Designing a nanobody against an SseB N-terminal domain protein

The target is an SseB protein N-terminal domain-containing protein from Bacillaceae.

Target sequence: MKYTFNLLEKSLIEAMKDNKKIAQFYKTLMNSNLWLVVSSEHGASDILIAEHYVQTMKSAAYRYLPVFSSKYPIEQMLKDEKTVCVSFKDMLPVLNEEIAILLNPDTPLSKLFIPEEIRMLKEDQNYFKQ

Starting nanobody, numbered sequentially along the chain: QVQLVESGGGSAQPGGSLRLSCAVSGSLSDNYFMGWFRQAPGKQRELVARISSSGSSINYADSVKGRFTISRDNGWNTVYLQSNSLKPEDSAVYYCNVYDLIGGDPFNNEYWGQGTQVTVSS

Predicted structure:
């Protein structure tokens, strides 16, 4: 099965090739919708986003929210999980200052967003505008 | 490949000071964060301090504010953690960390040192 990259995924690939394109990637991201996995159990660490509780995960260094640029990775790796599609811009206000975001876990299009990076995006500032 | 080498760990008395250093080699983009995490036995690794490549964003854990200072040299080859007023609770393995916003490795844009032990006597 062939997969065609969407606009967000293409912008990430371009930024990986040329780091000067990171500002365009962020702009595209702020105008993109992402898929989240709805929690089947309301755990203490779940976050309420768009009227659904979504699961967070823990790594050695971060608690993070897994997000997906399309349903394709979810259908391949997570199968029958319930999902919700949410604007990235609408996710930002509900995230606390300690949560990271992990885009497309375990794929070549994976990107970690550390809490400091998320704060930059919430403030509508690019710390690296030069 | 980015490589990180920590130094400056060791033993201190309560109230003492240590200066940790992390030498960074390899290729980084223009857009990254550098910092320090620590992990005590049986505990989750936690952020201690982090600084952006521009220097405009500095973040400290609440437990170290006013006692620890993160800094870097002008060439961004070395990051330092000046650790003053040390407490037994600061005993941990300290890890240097670099986070490259968009790096050359599509699977991993985060790099870790092997760690340096800090032990503060009781």

Every complex here is a computed model, and every binding outcome is a prediction from such models, not a measurement.

Our first mutant carries L101Q and G104K, both in CDR3, and the pair is expected to help. Leu101 lies against the target's Ile22, Glu117 and Phe128. Gln101 touches target Tyr26 and Phe128 and keeps the backbone hydrogen bond to target Lys111. Lys104 just reaches target Met16, where glycine has no lasting contact. A polar amide may suit this mix of aromatic and charged neighbors, though either mutation could be responsible. The mutant becomes our template, the best design so far and the one we build on.

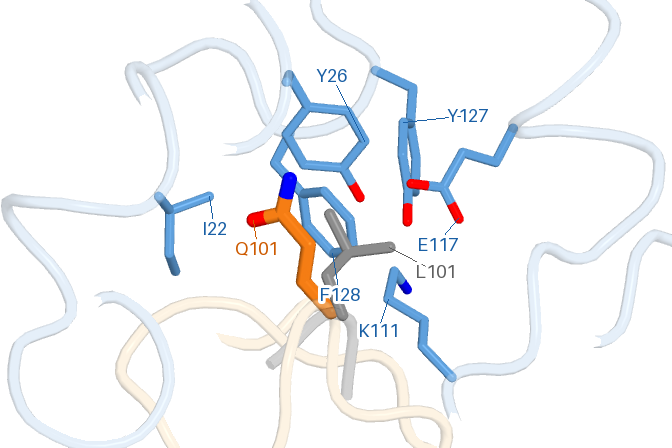
L101Q, with the old side chain in gray, the new one in orange, and target residues including Ile22, Tyr26, Lys111 and Phe128 in blue. The close-ups each come from a single predicted structure, whose polar contacts are dashed; a bond that most other predictions lack is treated as absent in the text.

Next come N31Y and Y32F in CDR1, with S57K in CDR2, and we get a better predicted binder. Tyr32 has no stable partner, whereas Phe32 settles against the target's Glu117, Met120 and Phe128. Position 31 gives up its faint contacts, Lys57 begins to graze the target, and binder Phe107 gains a backbone hydrogen bond to target Ser110. Burying the ring at 32 is one possible explanation. All three mutations go forward.

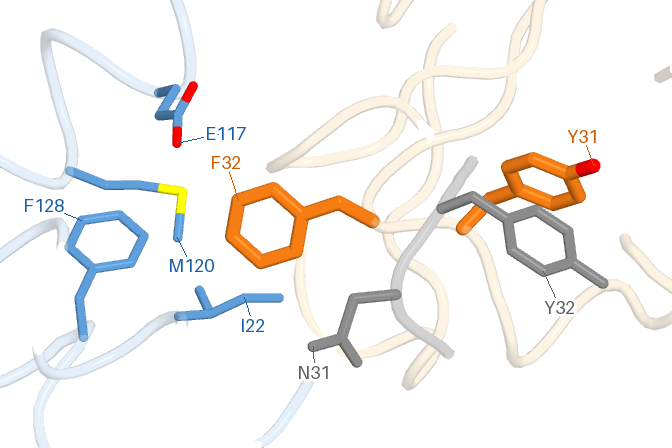
Y32F and N31Y, shown with target Ile22, Glu117, Met120 and Phe128.

Now take Q101L, I102V and F107Y, all in CDR3. Together they are expected to hurt badly, and the mutant has no reliable modeled position on the target. In the template, Ile102 fills a largely hydrophobic pocket formed by target Leu12, Ala15, Met16, Ile22, Phe25 and Lys111. Valine is one carbon smaller and may underfill it, but we cannot separate that from the other changes.

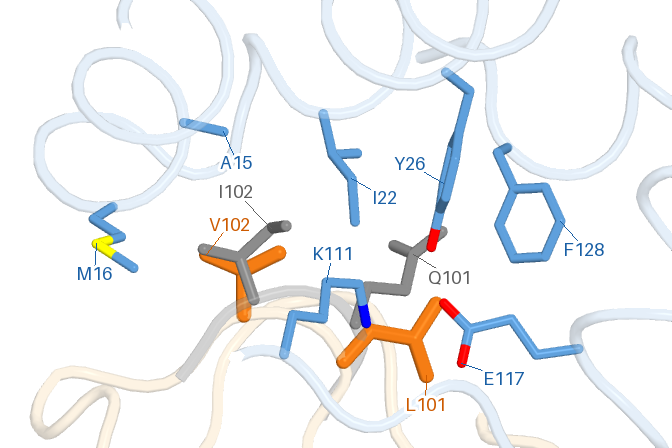
I102V and Q101L among target residues including Ala15, Met16, Ile22, Tyr26 and Lys111.

Pairing F33I in CDR1 with F107S gives a much poorer predicted binder. The template's Phe33 rests on target Ile114, Glu116 and Met120, while its Phe107 covers the target loop from Asp106 to Pro108. Removing both rings may cost too much packing, although the mutant complex is too uncertain to show what the replacements do.

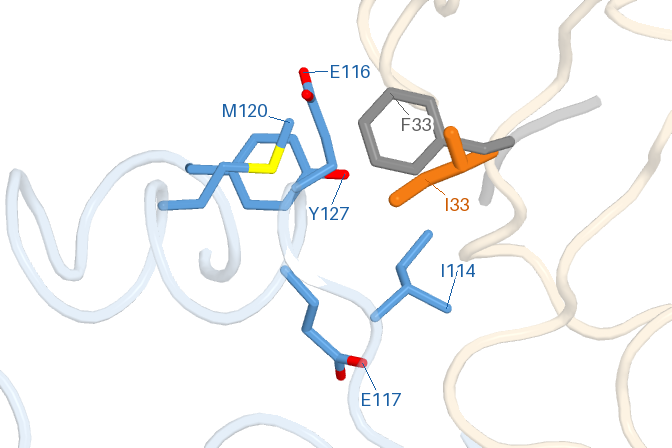
F33I beside target Ile114, Glu116, Glu117, Met120 and Tyr127.

F33I appears again, now with D100N and F107Y in CDR3, and this set is also expected to hurt severely. No convincing complex emerges. Binder Asp100 only brushes target Lys111, though neutralizing it could remove some charge attraction. Keeping a ring at 107 brings no rescue, which casts suspicion on F33I without proving the case.

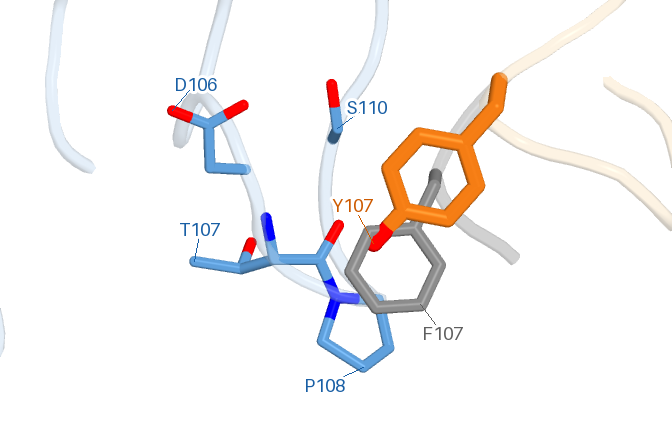
F107Y with target Asp106, Thr107, Pro108 and Ser110.

What about F32Y with F107G? This mutant is a better predicted binder. Phe107's packing and its bond to target Ser110 give way to a hydrogen bond between the backbones of Gly107 and target Pro108. Glycine, small and flexible, may let the two chains approach more comfortably. The restored Tyr32 only skims target Phe128, but binder Asp30 now hydrogen-bonds to target Asn19, and binder Tyr31 meets target Phe128. Although the binder's Phe33 and Arg50 lose some packing, this is the new template.

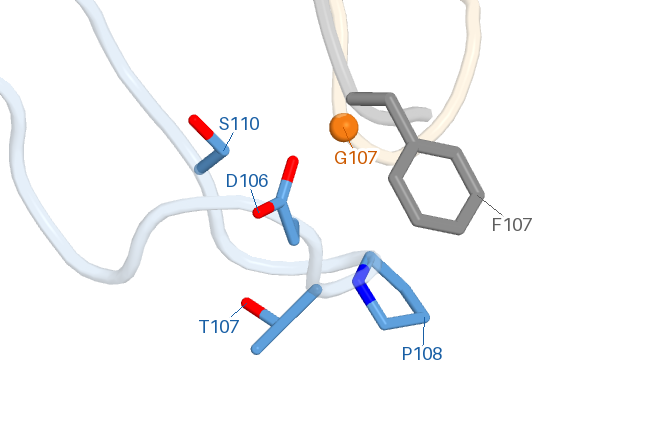
F107G next to target Asp106, Thr107, Pro108 and Ser110.

With Y31F and Y99G, we have a far poorer predicted binder, whose placement is unresolved. Tyr99, in CDR3, hydrogen-bonds to target Glu117 and to the backbone of target Leu112 and Ile114, and it lies against those two residues and target Phe128. Glycine discards that entire side chain, which seems a likelier cause than the hydroxyl lost at 31.

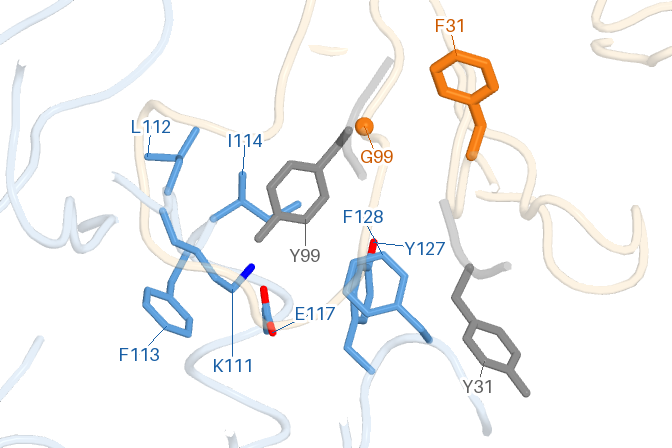
Y99G and Y31F laid onto the template's pose, with target residues including Leu112, Ile114, Glu117 and Phe128.

R50I in CDR2, together with Y99Q, is expected to hurt. Arg50 forms a salt bridge with target Glu116 and a hydrogen bond with target Tyr127, while isoleucine merely leans on the glutamate. Gln99 still touches target Ile114 but makes none of tyrosine's hydrogen bonds. Binder Phe33 picks up extra packing, apparently too little to replace those polar interactions.

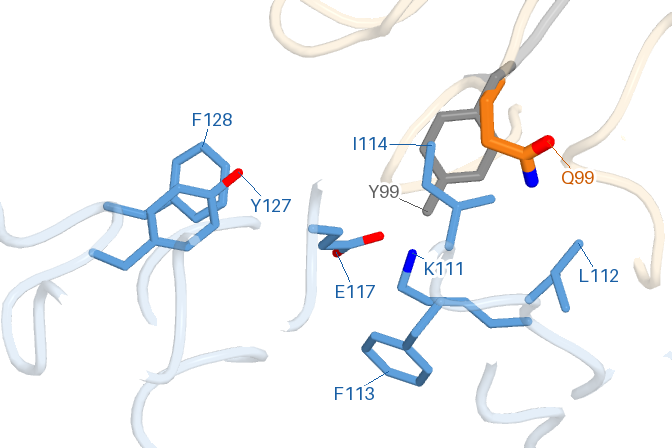
Y99Q facing the target stretch from Lys111 to Ile114, along with Glu117 and Phe128.

The next mutant introduces two arginines, S29R in CDR1 and G107R, and is a much poorer predicted binder. Where Ser29 makes only glancing contact, Arg29 hydrogen-bonds to target Asn19 and the backbone of target Ala15 and Met16. However, binder Asp30 loses its hold on that asparagine, and Arg107 rests on target Thr107 without glycine's bond to target Pro108. New hydrogen bonds, it seems, need not repay the ones that disappear.

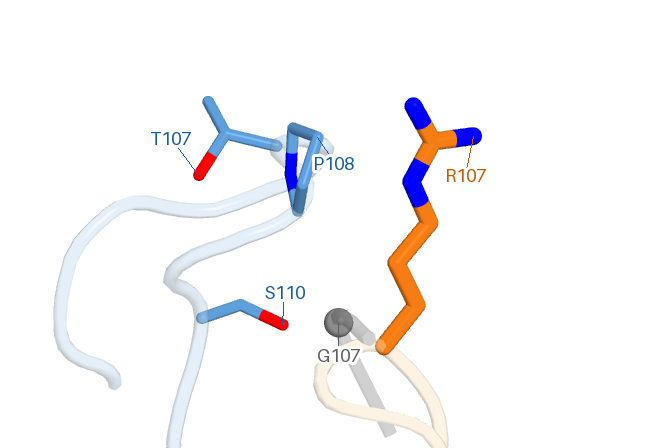
G107R near target Thr107, Pro108 and Ser110.

Combining N59L in CDR2 with Q101Y leaves predicted binding about the same. Position 59 is peripheral with either residue. Tyr101 trades glutamine's contacts with target Ile22 and Tyr26 for target Glu117, while retaining target Phe128 and the backbone bond to target Lys111. That may be an even exchange, and we keep the template.

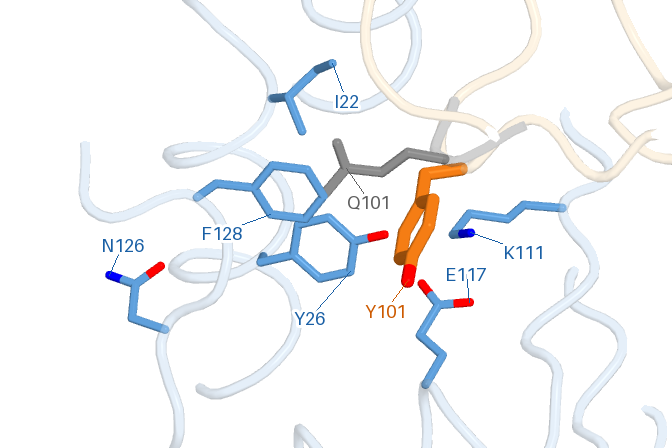
Q101Y amid target Ile22, Tyr26, Lys111, Glu117, Asn126 and Phe128.

K57S and Q101L restore two starting residues, and doing so is expected to hurt. Ser57 lacks lysine's light contacts with target Met120 and Tyr127. Leu101 keeps the backbone bond and touches the target's Tyr26, Glu117, Tyr127 and Phe128, though no longer Ile22. The contacts alone do not clearly explain the decline.

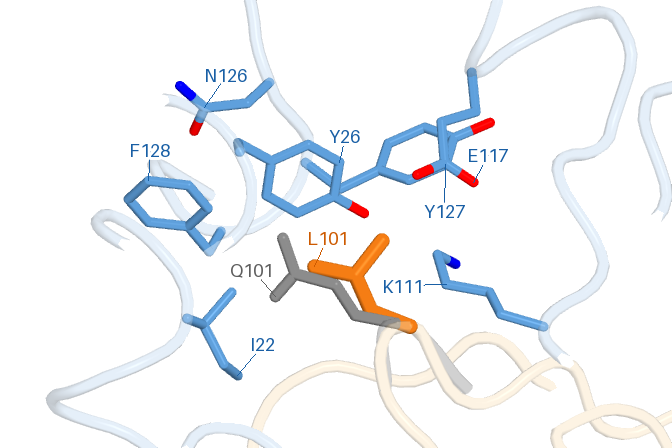
Q101L with target residues including Ile22, Tyr26, Glu117, Tyr127 and Phe128.

Now consider Y99P with G107R. The result is a far poorer predicted binder, with no dependable docking arrangement. Proline cannot supply Tyr99's aromatic surface or hydroxyl, and it constrains the backbone, while arginine removes glycine's flexibility at 107. Either could disturb the way CDR3 lies along the target.

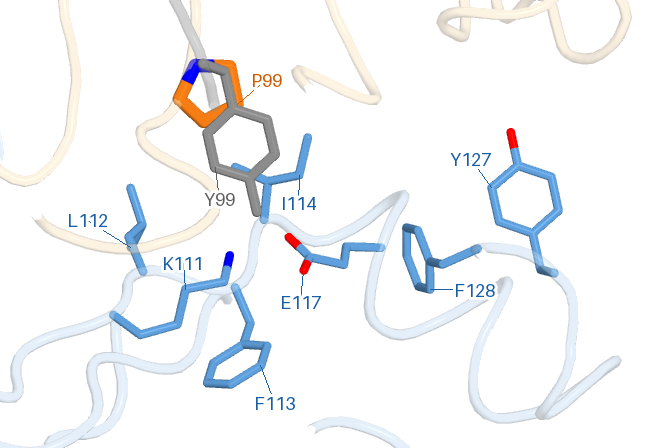
Y99P opposite target residues including Leu112, Phe113, Ile114 and Glu117.

Y32L plus I102F is expected to hurt a great deal. Leu32 loses tyrosine's marginal contact with target Phe128. Phe102 stays at the hydrophobic pocket, but it loses target Leu12 and Met16 and touches target Tyr26 instead, while neighboring binder Gln101 leaves target Phe128. The flat, bulky ring probably fits less well than branched isoleucine.

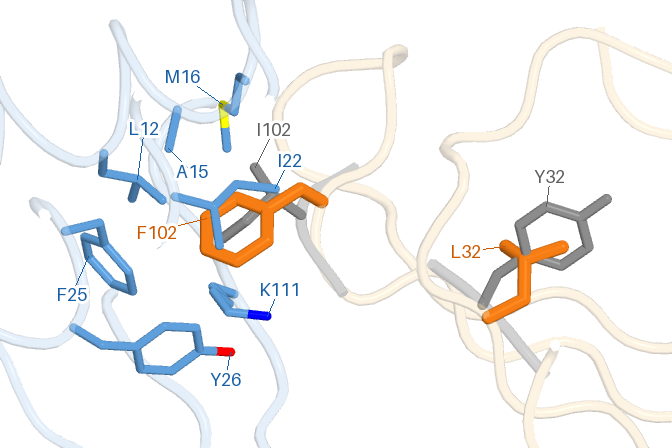
I102F and Y32L, with target residues including Leu12, Met16, Ile22, Phe25 and Tyr26.

From Y99F and P106R, both in CDR3, comes a much poorer predicted binder. Its modeled complex is too uncertain to read. Phenylalanine keeps the ring at 99 but lacks the hydrogen-bonding hydroxyl. Binder Pro106 sits against target Met16 and Pro108 in the template and may also shape the loop, so we cannot blame the hydroxyl alone.

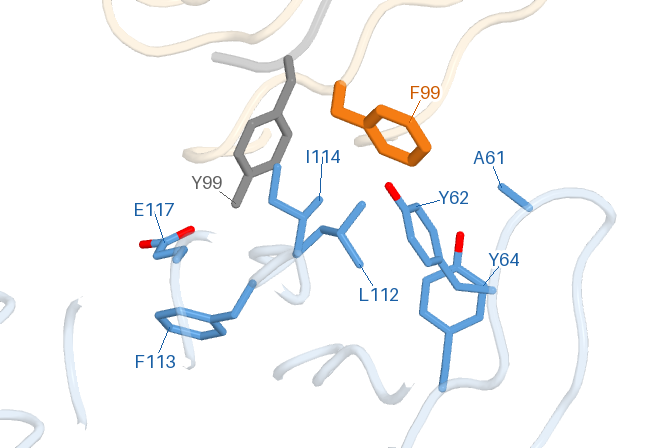
Y99F alongside target residues including Tyr62, Leu112, Ile114 and Glu117.

Q101L and G107F return two CDR3 positions to their original residues, a combination expected to hurt sharply. Leu101 loses target Ile22. Phe107 covers the target loop again but lacks the backbone bond to target Pro108, and binder Lys104 loses the hydrogen bonds it makes in the template to target Met16 and Asn19. The drop is larger than when Q101L accompanies K57S, suggesting that glycine at 107 matters.

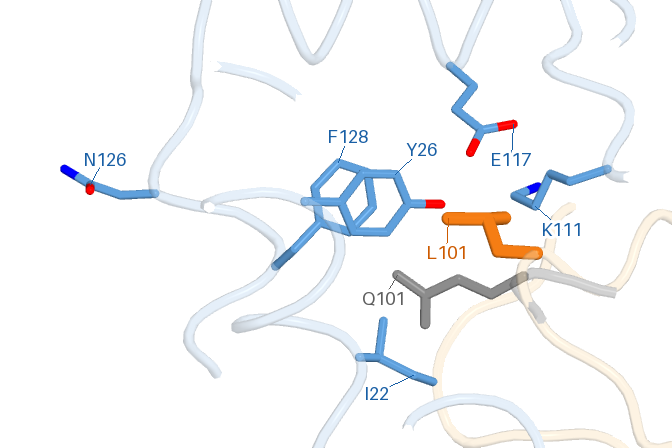
Q101L surrounded by target Ile22, Tyr26, Lys111, Glu117, Asn126 and Phe128.

The triple mutant R50I, Q101T and K104H is a far poorer predicted binder. Ile50 again forfeits arginine's polar interactions. The shorter Thr101 keeps its backbone bond and touches target Glu117, but misses the target's Ile22, Tyr26 and Phe128. His104 holds the backbone of target Met16 but lets go of target Asn19. These losses may well add up.

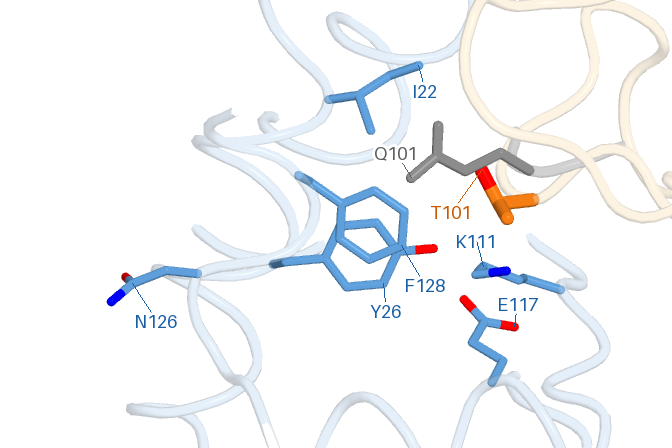
Q101T shown with target residues including Ile22, Tyr26, Glu117 and Phe128.

D30Y, R50W and E110I change one residue in each CDR, and they are expected to hurt greatly. In the template, Asp30 bonds to target Asn19, Arg50 to target Glu116 and Tyr127, and Glu110 to target Tyr62. Bulky, less polar replacements plausibly disrupt these pairings, though there is no trustworthy mutant complex to inspect.

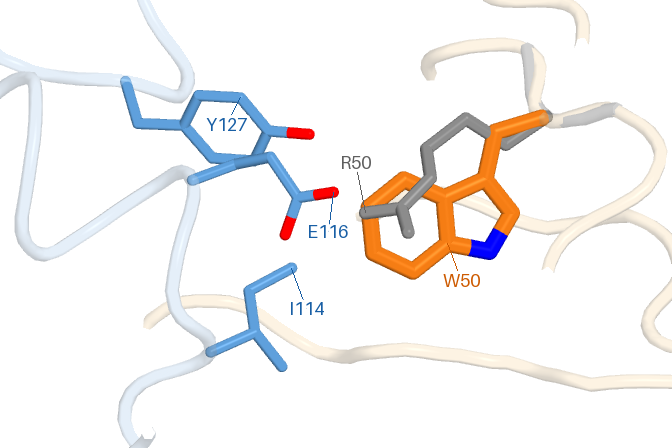
R50W laid onto the template's pose, with target Ile114, Glu116 and Tyr127.

Y31N in CDR1 and N108S in CDR3 give a better predicted binder. Asn31 keeps tyrosine's contact with target Phe128 but not with target Lys129, and position 108 just grazes target Ser110 before and after. Binder Arg50 even loses its salt bridge to target Glu116, so the contacts do not explain the gain. Both mutations are kept.

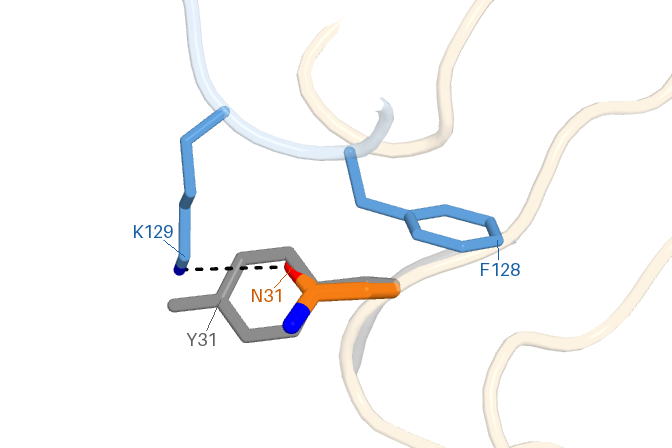
Y31N beside target Phe128 and Lys129.

That mutant is the best design overall, a far better predicted binder than the starting nanobody, with a confidently modeled interface. Positions 31 and 32 are back to their original residues, leaving S57K, L101Q, G104K, F107G and N108S as the net changes.

Final sequence: QVQLVESGGGSAQPGGSLRLSCAVSGSLSDNYFMGWFRQAPGKQRELVARISSSGSKINYADSVKGRFTISRDNGWNTVYLQSNSLKPEDSAVYYCNVYDQIGKDPGSNEYWGQGTQVTVSS

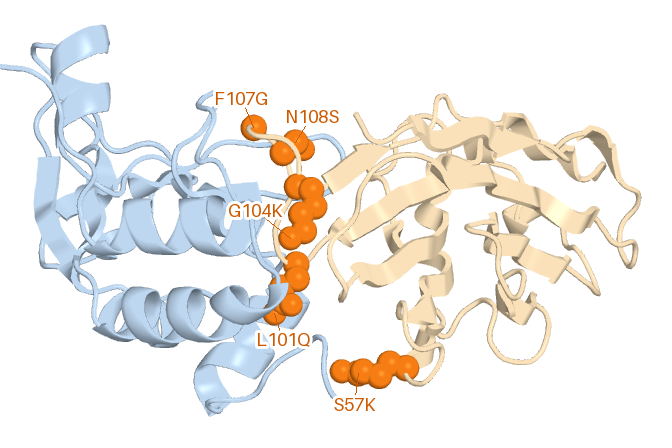
The final complex, with the target in pale blue, the binder in pale orange, and side chains that differ from the start as orange spheres.

So what does this target want? Since the mutations always come in groups, each preference is an inference. The predictions favor an interface carried by CDR3. Tyrosine at 99 offers both a ring and hydrogen bonds to the target patch around Leu112, Ile114 and Glu117, and isoleucine at 102 fits the hydrophobic pocket around target Met16 and Ile22. Position 101 favors a polar group and enough reach to meet target Phe128, as in glutamine, with tyrosine apparently tolerated. Lysine at 104 bonds to target Met16 and Asn19, while proline at 106 and glycine at 107 bring the loop against target Pro108.

Around that core, the predictions favor an aromatic Phe33 on the binder and polar partners at the edges: Asp30 for target Asn19, Arg50 and Lys57 for target Tyr127, and Glu110 for target Tyr62. The framework's Phe37, Gln44, Arg45 and Trp112 meet the target loop from Lys58 to Ala61, but remain untested. The predictions argue against replacing Tyr99, resizing Ile102, putting a large side chain back at 107, or swapping the binder's charged contact residues for hydrophobic ones.